Nanobody design against a Roadblock/LAMTOR2 domain protein

A tyrosine on a helix near the target's N-terminus was the landmark of this site, a ring offering both a surface to pack against and a hydroxyl for hydrogen bonding. The target was a Roadblock/LAMTOR2 domain-containing protein from Caldisericota, possibly a single domain of it, and the binder was a nanobody. All structures and outcomes described here were computed from predicted complexes, and none was measured.

Target sequence: MEEFEQIIKYFAENIEGLIFAGLVGRDGLPISIIAKENLEKAESSAEIAEVYNSVQRTVKALQLGNLEELFFSTEKMGIFVVTVSENYFIALGMKNPANIGRARLETRRMIPKIKEMIK

Starting nanobody: QVQLAETGGGLVQPGGARTLSCAASESISSFNFLGWYRQAPGKPRELVAEIMSGGLTFYGDSLKGRFTISRDNAANTVNLQMNNLAPEDTALYYCNAERISGDEGYEYWGQGTQVTVSS

Here is the predicted structure of the unmutated complex.
Amino acid sequence: MEEFEQIIKYFAENIEGLIFAGLVGRDGLPISIIAKENLEKAESSAEIAEVYNSVQRTVKALQLGNLEELFFSTEKMGIFVVTVSENYFIALGMKNPANIGRARLETRRMIPKIKEMIK
Amino acid sequence: QVQLAETGGGLVQPGGARTLSCAASESISSFNFLGWYRQAPGKPRELVAEIMSGGLTFYGDSLKGRFTISRDNAANTVNLQMNNLAPEDTALYYCNAERISGDEGYEYWGQGTQVTVSS
């Protein structure tokens, strides 16, 4: 638990413009989430999980294997989502313009470590 | 141009202890990750210990408790304390550093220092 929080804090220190970061279950329940303002963590996690699950269904319907990552940009922020395991993903919200390359590199660096933690 | 130099290897008896040190040609605070890896003959290189900016540490399987990574900012070194050494710990030990700038990662390796635990 504390280790997940330290990884999330690392993202906040190293990914410019980070507004929120979380390790979230596909059931919509967060394992760990940090947000800079009055963001409803449980509600946001559930909404992002619905997006993830919808895209994963499409990926499977098209026989493209498993979803690795997705990104969508809004007027307020860019949201980067990356698969950690069958049941968990990382979600990052970043001020526009989002540095997707940095987010991808930082999250991929941490995925093996997070996988060991959630075994 | 980053140079990493390992010291502290050598022959050690089973149950013994040893401290490895890695000196860097640049400030160790400039790296996002600093760590030690090892490679025994015929085996893949594996993580021994790693320390992130901000202080979070990670260890290879079954090494936590016996091995401890730390930074010495005054000496500008990354150190690995190894306790209760066994013949299975015999390997070439490498210092590793990673710097992330923007959306690019740069990785640096030392030449390695041999630790041999007599059987």

Residues are numbered sequentially along each chain, without an antibody numbering scheme. The tyrosine, Tyr10, shared its helix with Glu3, Gln6, Ile7 and Asn14, while another target helix supplied Arg102, Leu105, Arg109, Met110, Lys113 and Met117. The nanobody's CDR1 and CDR2 spanned these helices, with its Glu50 forming salt bridges to target Arg109 and Lys113. In CDR3, its Glu98 paired with Arg109, and the rest of the loop lay near target Arg102 and Leu105. Every replacement below was made in the nanobody.

Round 1. Thr57Ala + Glu104Arg changed a CDR2 residue with no stable target contact and a CDR3 residue that only grazed target Leu105. The pair was predicted to improve binding greatly, and both replacements were carried forward. Ala57 and Arg104 touched no more than their predecessors had, but binder Met52 now packed against target Gln6, and binder Leu56 against target Glu3. The benefit may have come indirectly, from a better seated CDR2 or the change in charge, and could not be assigned to either replacement.

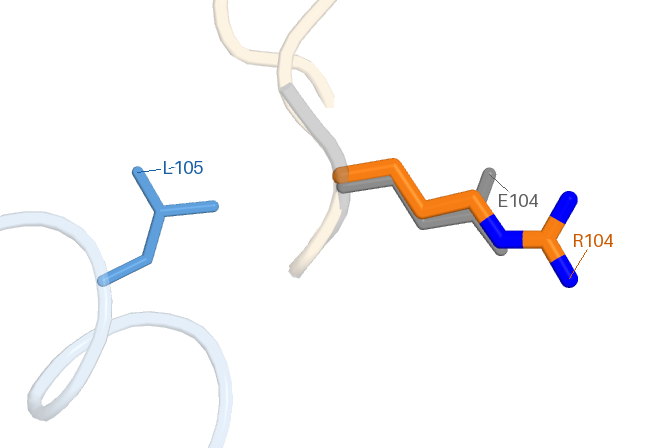
Glu104Arg beside target Leu105, with the old side chain in gray, the new one in orange and target residues in blue. Each close-up shows one of several predicted models, with close polar atoms joined by dashes; only those that persist from model to model count as bonds in the text.

Round 2. Gly54Thr added a side chain in CDR2, where the glycine had brushed target Gln6. By the model, the variant was less likely to bind than the best design so far, and it was set aside. Thr54 packed against target Tyr10, but binder Met52 lost Gln6. A branched residue probably altered a turn that suited glycine, at a cost the new contact did not repay.

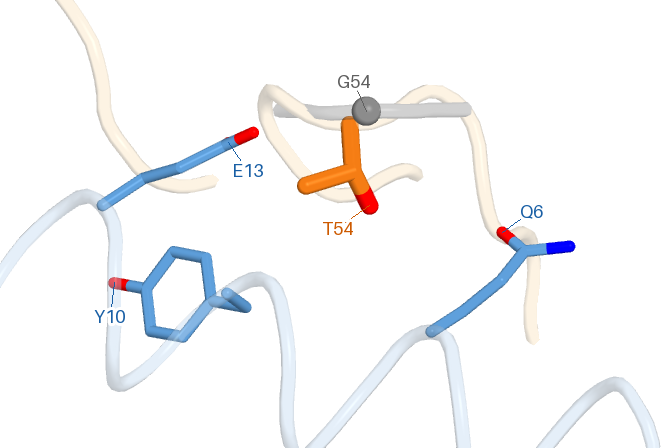
Gly54Thr with target Gln6, Tyr10 and Glu13.

Round 3. Ser53Lys + Asp103Phe replaced a CDR2 serine lightly touching target Tyr10 and Asn14, and a CDR3 aspartate lying against target Gly101 and Arg102. The calculation strongly disfavored the pair, which was dropped. The nanobody could not be placed with confidence, so there were no new contacts to read. Crowding near Tyr10 or the loss of a small polar residue near Arg102 could have been responsible.

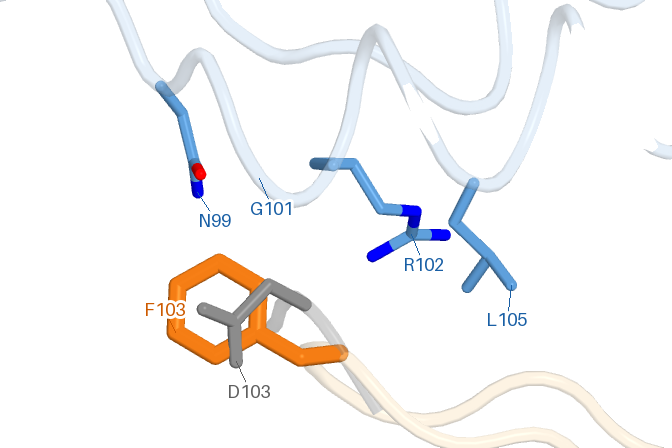
Asp103Phe with target Asn99, Gly101, Arg102 and Leu105.

Round 4. Gly55Leu + Phe58Tyr altered CDR2 at a glycine with no lasting target contact and at a ring resting on target Lys113 and Met117. Together they were predicted to impair binding severely, and neither was kept. Again no reliable complex emerged. Leucine may have strained the turn, or the added hydroxyl may have suited the ring's surroundings poorly.

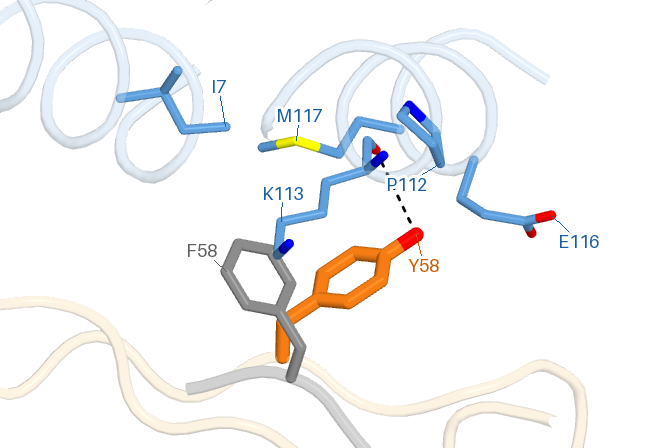
Phe58Tyr with target Ile7, Lys113, Glu116 and Met117.

Round 5. Gly102Tyr + Gly105Ser gave side chains to CDR3 glycines, the first hydrogen bonded through its backbone to target Arg102 and the second just reaching target Leu105. This variant was favored by the calculation and became the best design so far. Tyr102 preserved the backbone bond and packed against target Asn99, while Ser105 settled against Leu105, although binder Asp103 lost its packing with Arg102. Added contact surface and a less flexible loop were plausible reasons, with the share of each replacement unknown.

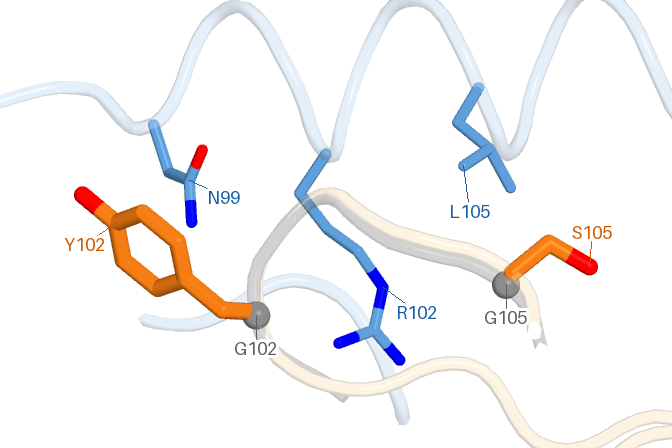
Gly102Tyr + Gly105Ser with target Asn99, Arg102 and Leu105.

Round 6. Met52Leu + Ile100Val exchanged a CDR2 methionine touching target Gln6, Ile7, Tyr10 and Met110, and a CDR3 isoleucine touching target Arg102 and Leu105. The model rated the result much less likely to bind, and it was discarded. Val100 held the same partners as before, but Leu52 retained only Tyr10 and Met110, while binder Phe58 picked up Ile7. Methionine's long, flexible chain probably fitted between the helices better than branched leucine, though the smaller valine may also have contributed.

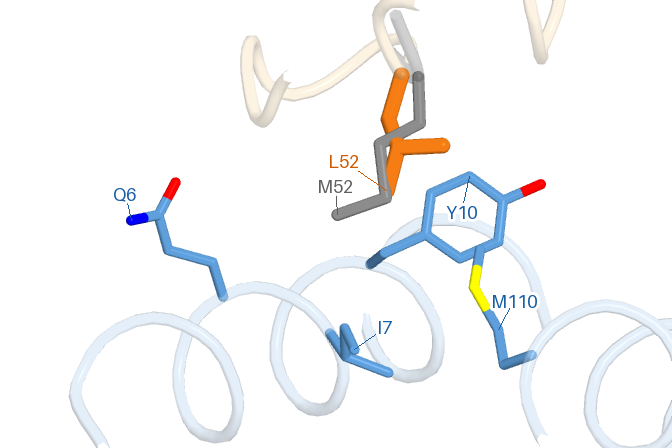
Met52Leu with target Gln6, Ile7, Tyr10 and Met110.

Round 7. Arg104Lys swapped one positive residue for another at the CDR3 position that skimmed target Leu105. Predicted binding was essentially unchanged, so arginine stayed. Lysine made the same marginal contact, suggesting that nothing here depended on arginine's guanidinium group.

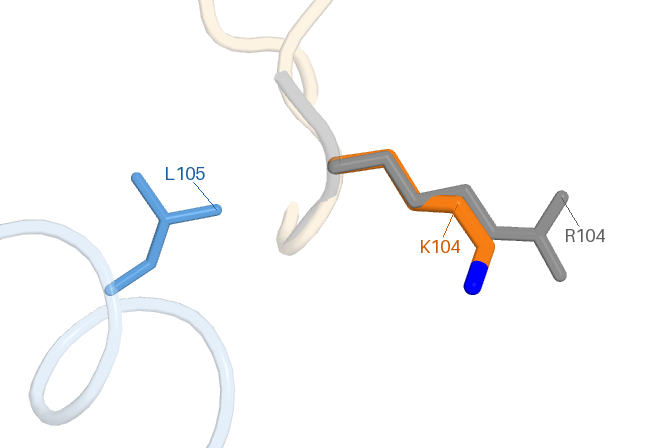
Arg104Lys next to target Leu105.

Round 8. Asn32Gly + Phe33Tyr changed neighbors in CDR1. The asparagine had hydrogen bonded to target Tyr10 and Asn14, and the phenylalanine had packed against target Tyr10, Arg109 and Met110. A large impairment of binding was predicted, and the pair was rejected. Tyr33 kept the ring's partners, but Gly32 scarcely reached Tyr10, and binder Met52 lost Gln6 and Ile7. CDR3 also shifted, with Ile100 gaining target Glu106 and a backbone bond to target Arg102, and Tyr102 moving its backbone bond to target Asn99. Removing the asparagine's hydrogen bonds was a likely cause, although the added hydroxyl was not tested alone.

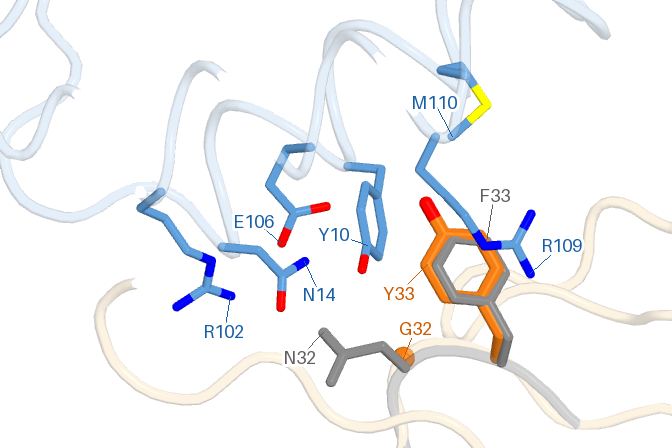
Asn32Gly + Phe33Tyr with target Tyr10, Asn14, Arg109 and Met110.

Round 9. Phe33Glu + Met52Trp replaced the residues that both lay against target Tyr10 and Met110, the first also reaching Arg109 and the second Gln6 and Ile7. The variant was heavily disfavored by the calculation and went no further. The prediction settled on no dependable arrangement. A charge in this largely nonpolar patch, a bulky ring between the helices, or both may have disrupted the center of the interface.

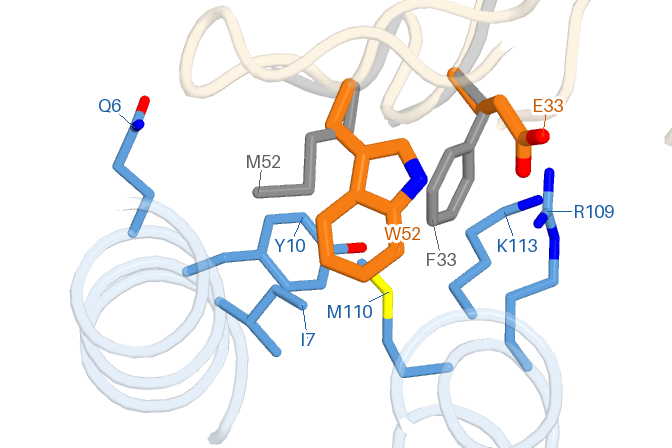
Phe33Glu + Met52Trp laid onto the earlier design's pose, with target Gln6, Ile7, Tyr10, Arg109 and Met110.

Round 10. Gly54Thr was tried again, now with the revised CDR3, at the glycine bordering target Gln6. It was predicted to impair binding, and glycine was retained. Thr54 once more gained target Tyr10 while binder Met52 lost Gln6, and extra packing of binder Glu98 against target Arg109 did not compensate. The repetition supported a local problem in CDR2.

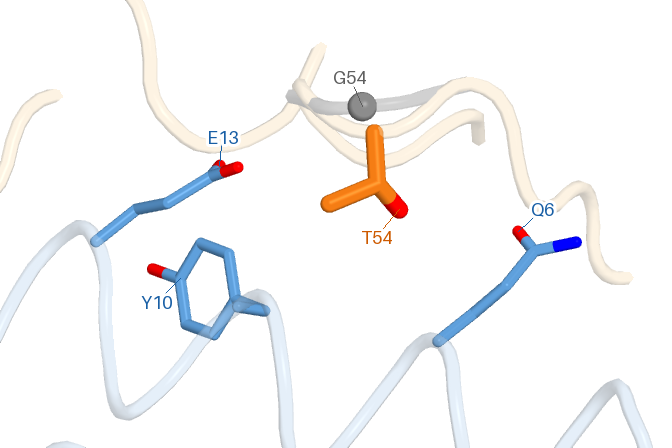
Gly54Thr near target Gln6, Tyr10 and Glu13.

Round 11. Ser53Arg + Phe58Leu lengthened the residue at the edge of target Tyr10 and Asn14 and removed the ring from target Lys113 and Met117. By the model, this design was far less likely to bind, and it was not kept. Its position on the target was too uncertain to interpret. As in round 3, a long side chain at binder position 53 may have lacked room, but the lost ring was an equally possible cause.

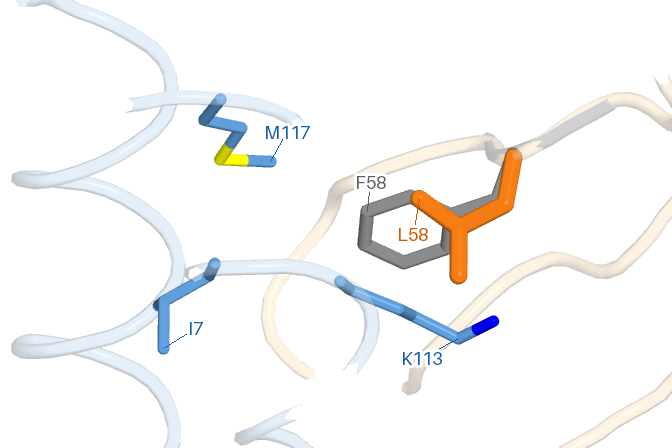
Phe58Leu laid onto the earlier design's pose, with target Ile7, Lys113 and Met117.

Round 12. Ala57Lys + Tyr102Gly put a charge at a CDR2 position without steady target contact and removed the CDR3 ring that lay on target Asn99. The calculation went strongly against the pair, so alanine and tyrosine remained. Lys57 found no partner, and Gly102 kept the backbone bond to target Arg102 but gave up Asn99, while binder Ser105 lost its packing on target Leu105. This was consistent with the tyrosine helping to organize CDR3, though an indirect effect of the lysine could not be excluded.

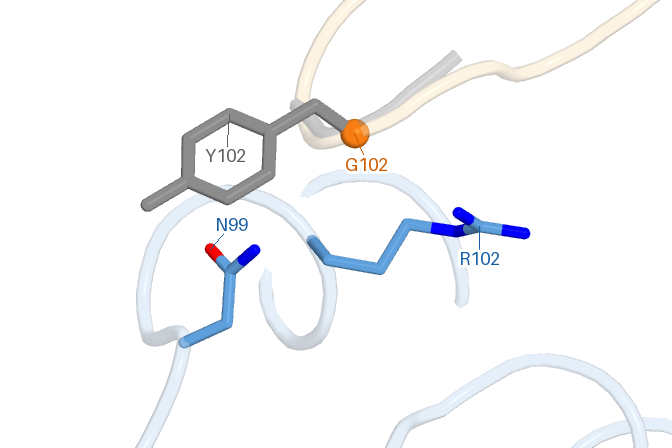
Tyr102Gly with target Asn99 and Arg102.

Round 13. Phe33Trp enlarged the CDR1 ring that sat against target Tyr10, Arg109 and Met110. The replacement was predicted to improve binding and was carried forward. Trp33 kept Arg109 and Met110 and reached Lys113 in place of Tyr10, against which binder Ser53 now packed. The broader indole probably suited the methionine and the long stems of the basic side chains. The gain came even though binder Phe58 lost target Met117 and binder Ser105 loosened from target Leu105.

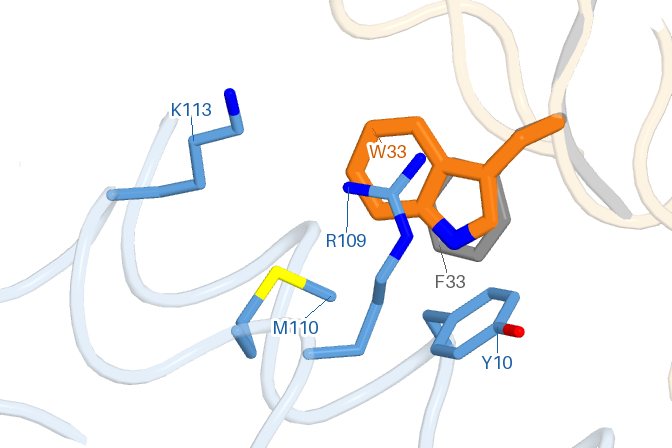
Phe33Trp with target Tyr10, Arg109, Met110 and Lys113.

Round 14. Ser53Trp + Phe58His changed the serine now resting on target Tyr10 and the phenylalanine on target Lys113. Binding was predicted to be greatly impaired, and both replacements were dropped. No trustworthy placement was found, as with every variant that enlarged binder position 53. Each of those carried another replacement, here a smaller and more polar ring, so crowding remained an inference.

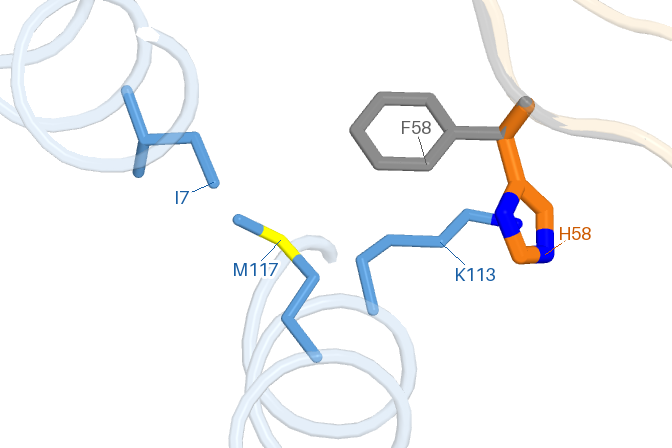
Phe58His laid onto the earlier design's pose, with target Ile7, Lys113 and Met117.

Round 15. Phe58Ile + Ser105Tyr replaced the CDR2 ring on target Lys113 and the CDR3 serine in slight contact with target Leu105. The model judged this variant much less likely to bind, leaving the best design so far in place. Ile58 still touched Lys113, but that lysine lost its packing with binder Trp33 and its salt bridge with binder Glu50. Tyr105 added little, binder Ser53 left target Tyr10, and binder Ile100 gained target Glu106 and a backbone bond to target Arg102. The phenyl ring may have helped hold Lys113 among its partners.

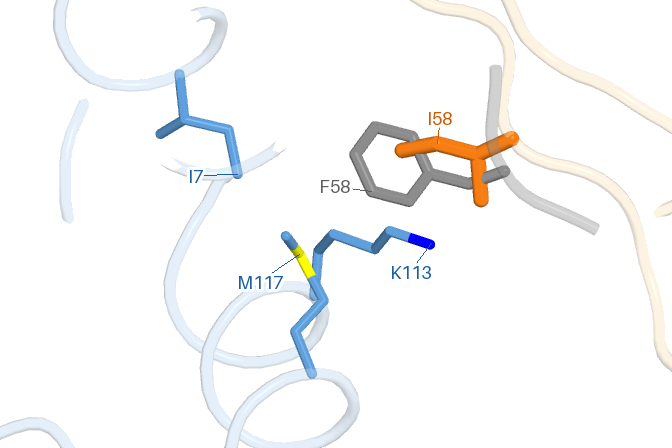
Phe58Ile with target Ile7, Lys113 and Met117.

Round 16. Tyr102Ile + Asp103Glu altered adjacent CDR3 residues, the tyrosine engaging target Asn99 and Arg102 and the aspartate touching target Gly101. The pair was sharply disfavored by the calculation and set aside. Ile102 lay against target Glu16 instead, and Glu103 had no stable contact. Binder Trp33 gained target Tyr10 and binder Leu56 bonded through its backbone to target Gln6, but binder Asn32 and Ser53 lost their hold on Tyr10, and Met52 lost target Met110. The whole nanobody appeared to have shifted, perhaps because CDR3 was no longer anchored.

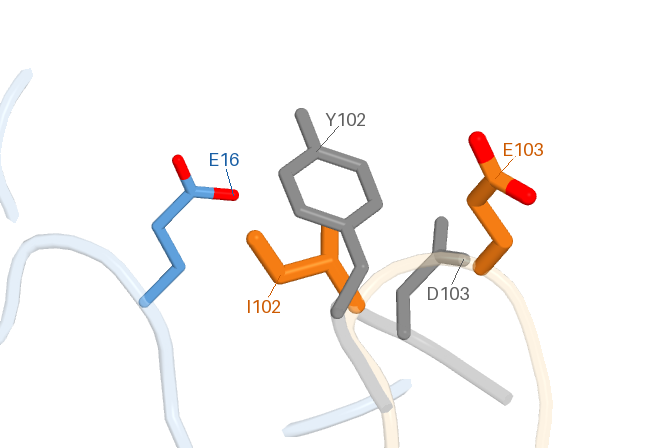
Tyr102Ile + Asp103Glu with target Glu16, the old binder laid onto the new pose.

Round 17. Asp103Asn removed the charge from the CDR3 residue against target Gly101 while keeping its size. The variant was about as likely to bind, by the model, and aspartate stayed. Asn103 packed against both Gly101 and target Arg102. The negative charge therefore seemed dispensable, despite the nearby arginine.

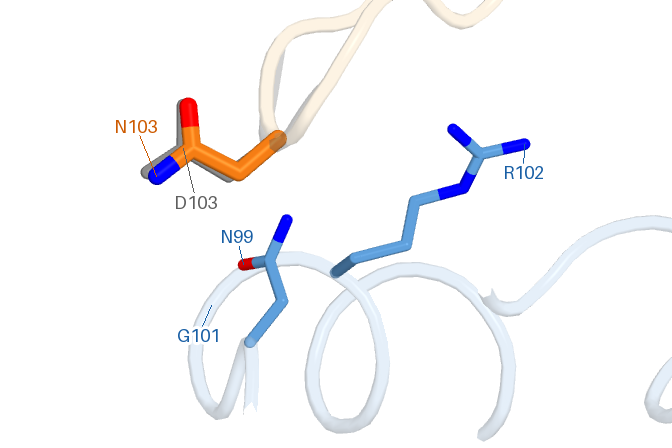
Asp103Asn with target Asn99, Gly101 and Arg102.

Round 18. Phe58Tyr, this time alone, added a hydroxyl to the ring against target Lys113. The calculation disfavored it, and phenylalanine was kept. Tyr58 still packed against Lys113, but binder Met52 lost target Gln6 and binder Leu56 lost target Ile7. The hydroxyl probably nudged CDR2 away from the N-terminal helix, which may also explain part of the result in round 4.

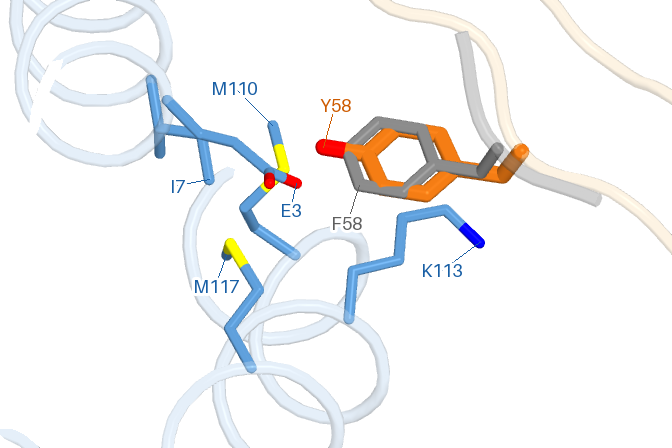
Phe58Tyr with target Glu3, Ile7, Met110, Lys113 and Met117.

Round 19. Met52Trp + Leu56Gly enlarged the methionine touching target Gln6, Ile7, Tyr10 and Met110, and removed the leucine side chain covering target Glu3, Gln6 and Ile7. These replacements were predicted to impair binding substantially and were not adopted. Trp52 lay against target Tyr10 and Glu13, and Gly56 only brushed Gln6. Binder Trp33 moved from target Lys113 to Tyr10 and binder Phe58 gained Ile7, while binder Asn32 lost its hydrogen bonds to Tyr10 and Asn14. The indole probably could not occupy the methionine's place, and glycine could not supply the leucine's packing.

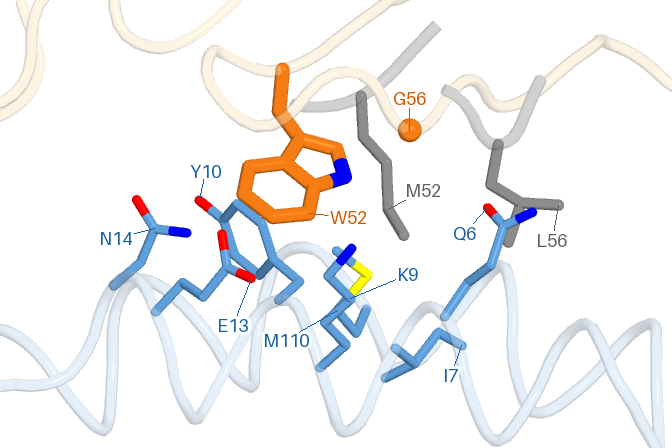
Met52Trp + Leu56Gly with target Gln6, Ile7, Tyr10, Glu13, Asn14 and Met110.

The best design overall was the one from round 13, carrying Phe33Trp + Thr57Ala + Gly102Tyr + Glu104Arg + Gly105Ser. Its interface was predicted with confidence, and by the model it was far more likely to bind than the starting nanobody.

Final nanobody: QVQLAETGGGLVQPGGARTLSCAASESISSFNWLGWYRQAPGKPRELVAEIMSGGLAFYGDSLKGRFTISRDNAANTVNLQMNNLAPEDTALYYCNAERISYDRSYEYWGQGTQVTVSS

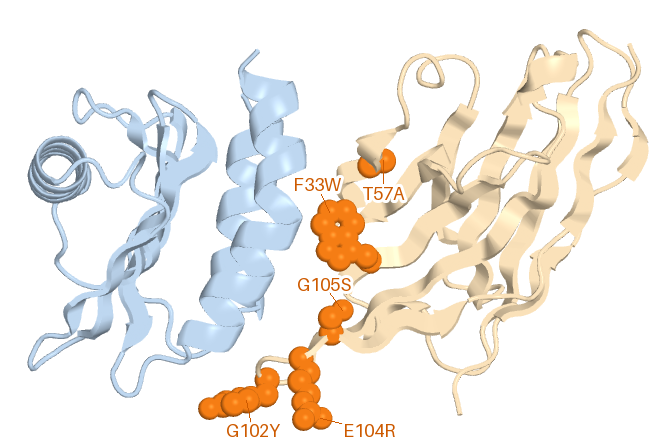
The final complex, with the target in pale blue, the nanobody in pale orange and the side chains that differ from the start as orange spheres.

The predictions favored a binder that gripped both target helices at once. Around target Tyr10, they favored a hydrogen-bonding asparagine at binder position 32, a flexible methionine at 52 reaching across to target Met110, and leucine at 56 covering target Glu3, Gln6 and Ile7. Along target Arg109, Met110 and Lys113, they preferred tryptophan to phenylalanine at binder position 33, and phenylalanine to tyrosine at 58. Binder Glu50 and Glu98 supplied the salt bridges there, although neither was varied. In CDR3, the favored design placed Ile100 against target Arg102 and Leu105, and Tyr102 against target Asn99 with its backbone bonded to Arg102. Aspartate or asparagine served at binder position 103, and arginine or lysine at 104.

The clearest replacements to avoid, by the calculation, were threonine at binder position 54 and tyrosine at 58, each tested alone. Evidence from paired replacements also argued against large side chains at 53, leucine or tryptophan at 52, and removal of the side chains of Asn32, Leu56 or Tyr102. New contacts generally did not improve predicted binding when they came at the expense of CDR2's fit against the N-terminal helix.